# Reshaping a helical minibinder against ribosomal protein L7Ae

The binder covered a surface of short helical stretches and loops, where exposed hydrophobic side chains lay among many lysines. This surface belonged to the ribosomal protein L7Ae/L30e/S12e/Gadd45 of Peptoniphilus. All structures and binding outcomes described here were computed, with no affinity measurement behind them.

Target sequence: MNTVVGTKQVKKALKEGTVKEVFIAENTDIGLKNKLVALCEKYEVKISYMDTKKELGENFGIGINAAIAAILI

Starting binder, 92 residues: SPSKELEKLEKDFEEDFGEDNPDDQIIFLLALIDDLESLAKQMGIDLSDFKNKATQIFKKAEKTSDPKEKKEYAEQLKEILKEALEEVKKKQ

Predicted structure:
Amino acid sequence: MNTVVGTKQVKKALKEGTVKEVFIAENTDIGLKNKLVALCEKYEVKISYMDTKKELGENFGIGINAAIAAILI
Amino acid sequence: SPSKELEKLEKDFEEDFGEDNPDDQIIFLLALIDDLESLAKQMGIDLSDFKNKATQIFKKAEKTSDPKEKKEYAEQLKEILKEALEEVKKKQ
């Protein structure tokens, strides 16, 4: 499995340079979403969006809503 | 399972806070509170008051460049997260 889910795990992977692509849920609170986008831009990784935290959680194989996830190299 | 995800979130809260600068701590704590609120909602637990408090603190943190004030705001977010975690554990 080449994925991580949640802000802490994604930031850890960004610092390690192992992130291929980040996914952010569009229905995340705008203040938090802007900070998550800025974090990903700092590390110059590809950002894609999903409509909802539910869709993001489902696509990454977890039973909970999530604001951010990543596919790893 | 919700209870396994709660355990992971609690471990995340305990592992990283001593090493991050205040700006990073604030972003992480806000994100953890948001993750906890999303999880609690799926468990039928309302954390909107905790999330509202966290949002207000985050807005204040954005308006200051004083590292001491940022540190104080990060500590306030830690207390909110701690209290919110106890609320979820009590009600699950």

The binder's second helix ran across the site, placing F28 against target T7, K8 and K11, L30 against target L32, and L39 against target I64. Around these, binder E15, D20, D34 and E62 formed salt bridges with target K8, K15, K53 and K35, respectively. Each step below was made on the best design so far, called the parent sequence, and compared with it.

## Step 1: I27L

I27L rendered the binder more potent in predicted binding. In helix 2, both isoleucine and leucine lay against target K35, while binder D20 lost its salt bridge to target K15, so the contacts did not explain the gain. Leucine, which lacks isoleucine's branch near the backbone, may have suited the helix better. The replacement was kept.

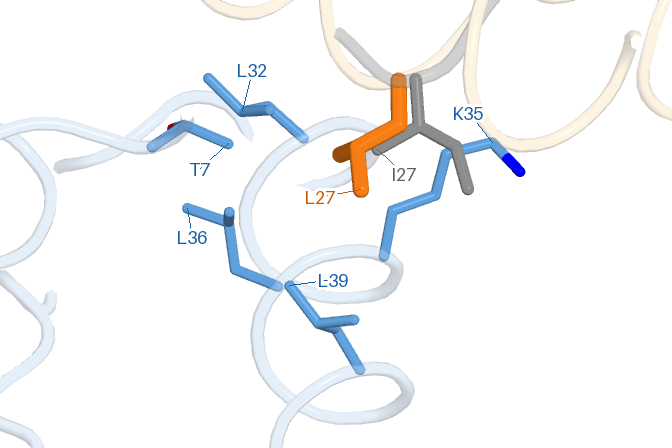
I27L, with the old side chain in gray, the new one in orange, and target T7, L32, K35, L36 and L39 in blue. Dashes in these pictures mark polar contacts in a single prediction; the discussion ignores those that don't recur across predictions.

## Step 2: K59R

With K59R engineered into the binder, the target was predicted to find it an essentially unchanged partner. This helix 3 position kept its positive charge, and neither side chain made lasting contact with the target. The parent sequence was retained.

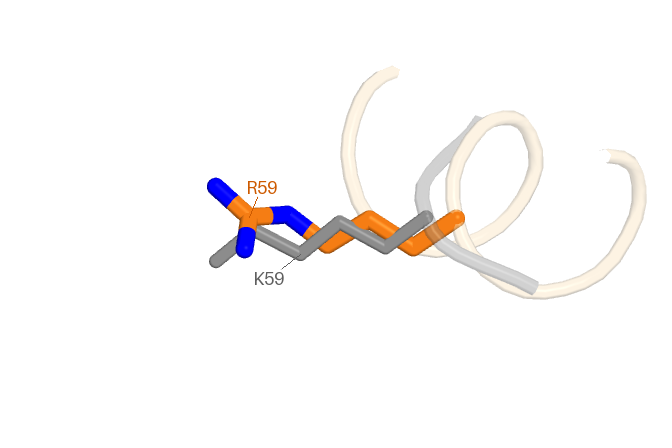
K59R, with no target residue near enough to be drawn.

## Step 3: A31L and D34P

The A31L/D34P variant was modelled as a far worse binder than the parent sequence. In helix 2, A31 had rested on target T7, while D34 had touched target L32 and paired with target K53. The variant could not be placed reliably on the target and was discarded. Leucine may have crowded a tight space, and proline both removes the charge and tends to break helices, so either could have been responsible.

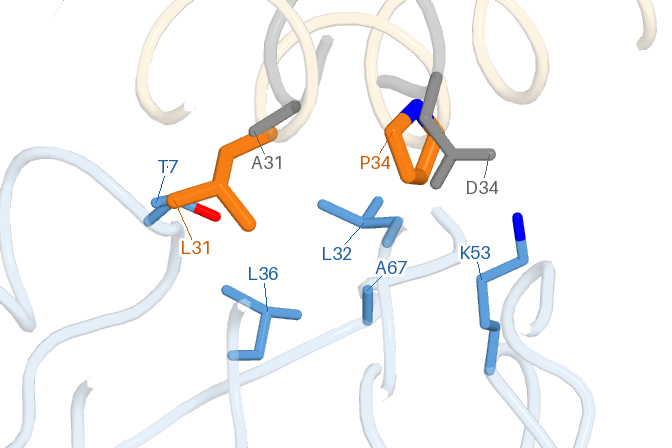
A31L and D34P laid onto the parent's pose, with target T7, L32, L36, K53 and A67.

## Step 4: K8G

K8G left the binder less potent in predicted binding. Neither residue at this helix 1 position engaged the target steadily, so no lost contact explained the result. Glycine's flexibility may have destabilized the helix. Binder K8 stayed.

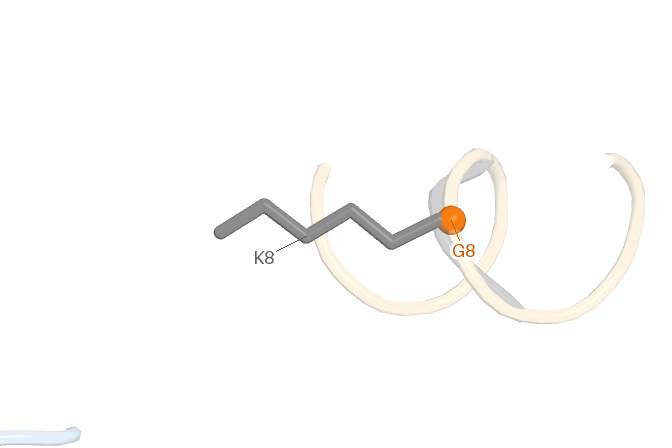
Binder K8G, with no target residue within drawing range.

## Step 5: L30F, A31V and F58M

Once L30F, A31V and F58M were introduced, the target was expected to find the binder a far looser partner. Binder L30 and A31 in helix 2 had met target L32 and T7, respectively, and F58 in helix 3 had covered target G31 and K35. No dependable binding arrangement emerged, and the set was dropped. Enlargement of A31 was again a suspect, although it was not tested alone.

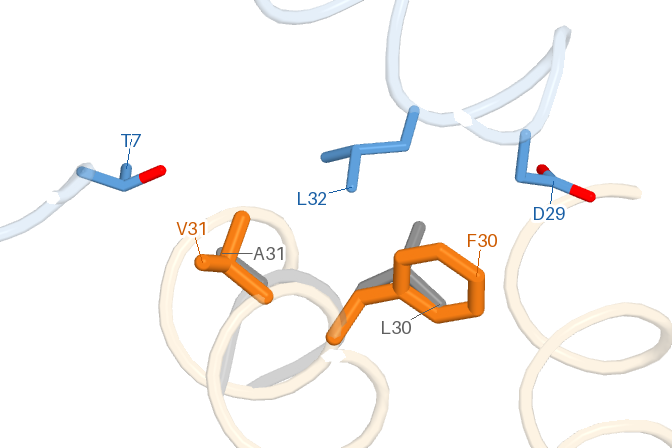
A31V and L30F, with target T7, D29 and L32.

## Step 6: E5K

The E5K variant was a worse predicted binder than the parent sequence. Both side chains reached from helix 1 to target I64, so the contacts offered no explanation. A positive charge may have been less welcome near this lysine-rich surface. The replacement was not kept.

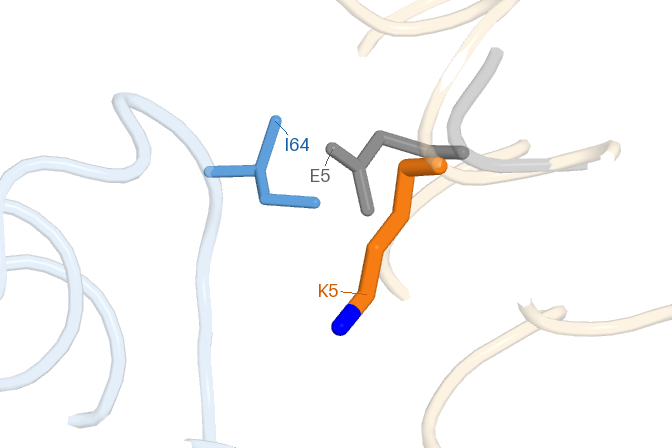
E5K beside target I64.

## Step 7: K11L

K11L made the binder neither more nor less potent in the predictions. Lysine and leucine alike lacked a persistent target contact at this helix 1 position, consistent with the indifference to charge and hydrophobicity. The parent sequence stood.

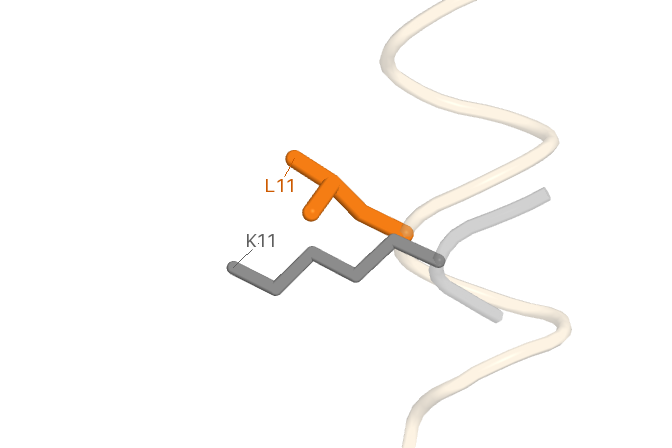
Binder K11L, with no target residue close enough to show.

## Step 8: D16Q, A31V and D34Y

With D16Q, A31V and D34Y built in, the binder became a far looser predicted partner. Its loop residue D16 had made no steady contact, whereas A31 had met target T7 and D34 had engaged target L32 and K53. The variant's position on the target was uncertain, and it was set aside. Added bulk on helix 2 or the loss of acidic groups could have explained the decline. Every variant that enlarged A31 had now lost its defined pose, though always with other replacements present.

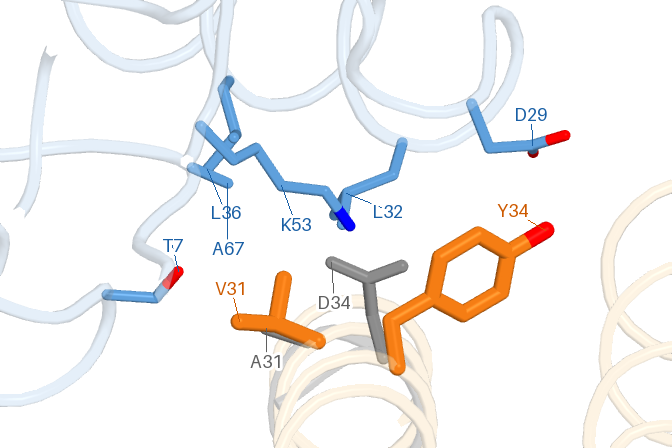
D34Y and A31V laid onto the parent's pose, with target T7, D29, L32, L36, K53 and A67.

## Step 9: D20E, Q42A and E62D

The D20E/Q42A/E62D variant was computed to be a better binder than the parent sequence. Loop residue D20 had lacked a steady partner, but the longer glutamate formed a salt bridge with target K11. In helix 2, Q42A gave up hydrogen bonds to the backbone of target G63 and N65 and most of its packing on target I64, while nearby binder S38 gained contact with target N65. In helix 3, D62 grazed target K35, which E62 had no longer held steadily. The new salt bridge was a plausible contributor, but its share could not be separated. All three replacements were carried forward.

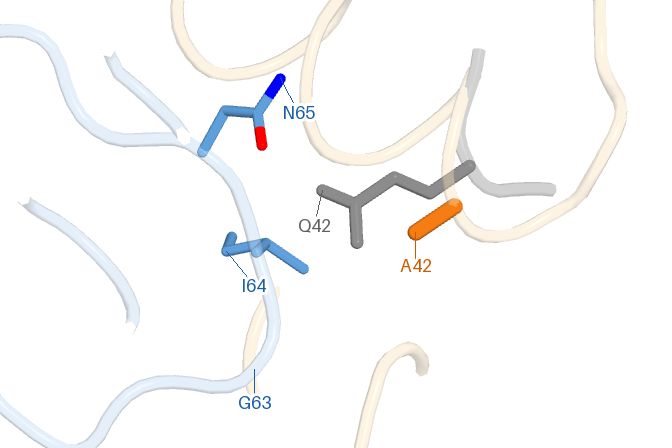
Q42A, with target G63, I64 and N65.

## Step 10: E5L and L39Q

E5L and L39Q together rendered the binder far less potent in modelled binding. Binder E5 and L39, from helices 1 and 2, had both pressed against target I64. Afterwards L5 made no steady contact and Q39 only brushed it. Binder A42 gained packing on that isoleucine, but F28 lost target T7. Poorer coverage of the hydrophobic isoleucine probably contributed, and the pair was rejected.

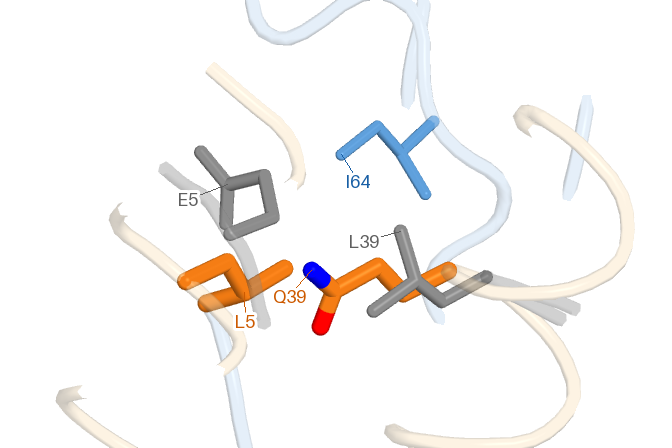
L39Q and E5L, with target I64.

## Step 11: P2L and F28L

When P2L and F28L were engineered in, the target was predicted to find the binder a tighter partner. In helix 1, L2 lightly touched target I64, where proline had made no steady contact. In helix 2, F28 had spanned target T7, K8 and K11. Leucine kept only target K8, while binder D24 came to lie against target K11. A smaller side chain may have let helix 2 settle, or leucine may have improved the start of helix 1. Both entered the parent sequence.

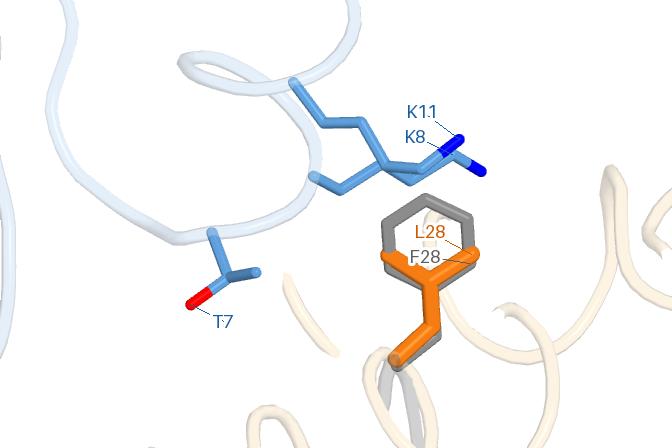
F28L, with target T7, K8 and K11.

## Step 12: E5I, S38N and I57A

The E5I/S38N/I57A variant was about as good a predicted binder as the parent sequence. I5 preserved the contact with target I64, and position 57 in helix 3 made no steady contact in either form. In helix 2, S38 had simply rested on target N65, whereas asparagine added hydrogen bonds to that residue's backbone and to target K53.

Elsewhere, binder K51 was no longer close to the like-charged target K53, but L39 lost target I64 and binder E37 approached the acidic target D29. Gains and losses may have cancelled. The set was not adopted.

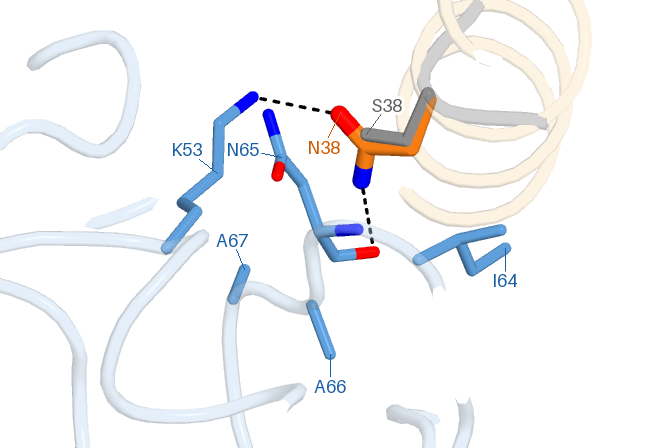
S38N, with target K53, I64, N65, A66 and A67.

## Step 13: L2Y, E20Y and S38G

L2Y, E20Y and S38G lowered the binder's predicted potency. Y2 packed more fully on target I64 than leucine had, but E20Y exchanged the salt bridge to target K11 for a glancing contact with target K8, and G38 scarcely reached target N65. The lost charge pair and a flexible glycine within helix 2 were both plausible costs. The parent sequence was retained.

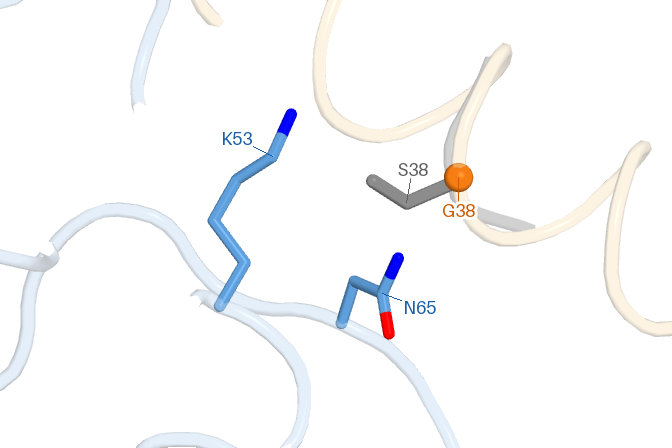
S38G, with target K53 and N65.

## Step 14: D12W, D16Q and L30I

Carrying D12W, D16Q and L30I, the binder was expected to be a far looser partner for the target. In helix 1, W12 still lay against target K8 but lacked the aspartate's hydrogen bond to target Q9. D16Q removed a salt bridge that the loop now made with target K8, and I30 barely reached target L32, which leucine had covered.

Binder L39 also lost target I64. New packing of binder L2, L28 and F58 on target I64, K11 and L32, respectively, did not compensate. Removing two acids beside one target lysine may have been costly, although no replacement was isolated. None was kept.

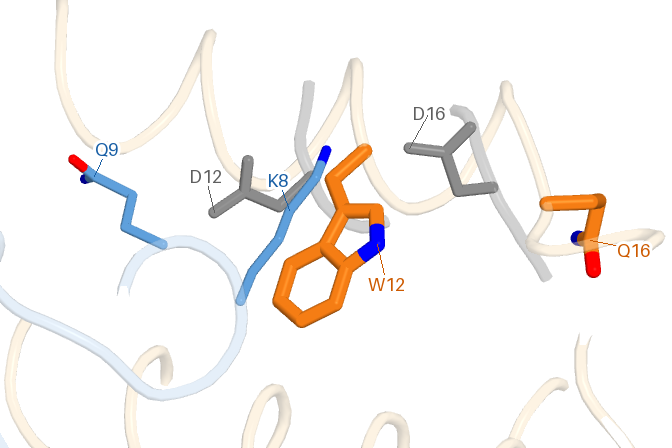
D12W and D16Q, with target K8 and Q9.

## Step 15: E5I, L30F and S38N

The E5I/L30F/S38N variant was modelled as a better binder than the parent sequence. I5 maintained contact with target I64, and F30 extended the leucine's coverage of target L32 to target D29. N38 lay against target K53 and N65, again adding hydrogen bonds to the former and to the backbone of the latter.

Binder K8 gained a hydrogen bond to target Q9, L28 reached target T7, and F58 reached target L32. Target D29 lost both its unfavorable closeness to binder D34 and its salt bridge with binder K51.

Since E5I and S38N had brought no gain alongside I57A, the comparison pointed toward L30F, unless I57A had masked their benefit. It also suggested that F30 alone had not caused the collapse in step 5. All three replacements were kept.

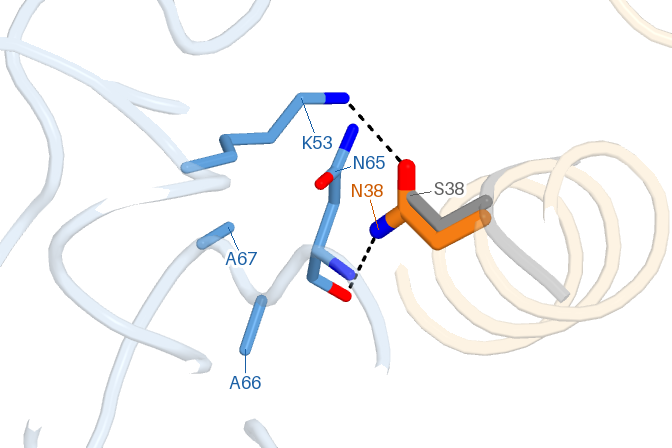
S38N, with target K53, N65, A66 and A67.

## Step 16: I33M, K60A and P67K

I33M, K60A and P67K rendered the binder neither more nor less potent in computed binding. These positions, in helices 2, 3 and 4, had no lasting target contacts before or after replacement. The parent sequence remained in place.

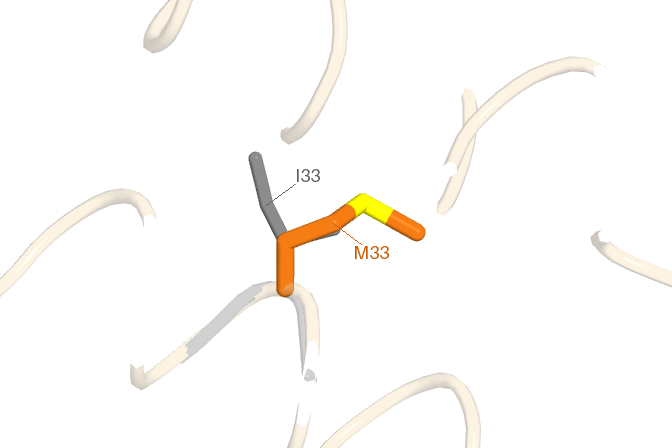
I33M, with no target residue near enough to appear.

## The design with P2L, E5I, D20E, I27L, F28L, L30F, S38N, Q42A and E62D

The best design overall came from step 15. It was predicted to bind far better than the starting sequence, with a confidently modelled interface.

Final sequence: SLSKILEKLEKDFEEDFGEENPDDQILLLFALIDDLENLAKAMGIDLSDFKNKATQIFKKADKTSDPKEKKEYAEQLKEILKEALEEVKKKQ

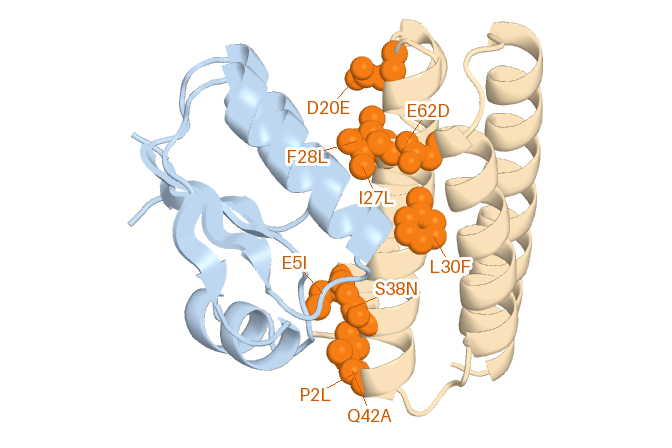
The final complex, with the target in pale blue, the binder in pale orange, and side chains that differ from the start as orange spheres.

The predictions favored hydrophobic coverage of three target patches. Binder I5 and L39 covered target I64, although glutamate also served at position 5. Aromatic F30 and F58 covered target L32, and L28 with the small A31 fitted against target T7. Leucine was preferred to isoleucine at binder position 27.

Around these patches, the predictions favored acids facing the target's lysines: binder E15 for target K8, E20 for target K11 and K15, D24 for target K11, D34 for target K53, and D62 for target K35. Hydrogen-bonding side chains completed the interface, with binder K8 and D12 meeting target Q9 and N38 bridging target K53 and the backbone of target N65.

The predictions disfavored glycine at binder position 8 and lysine at position 5, each tested alone. Combined replacements gave less direct warnings against enlarging A31, putting proline or glycine into helix 2, making L39 polar, or removing the acids at binder positions 12, 16, 20 and 34.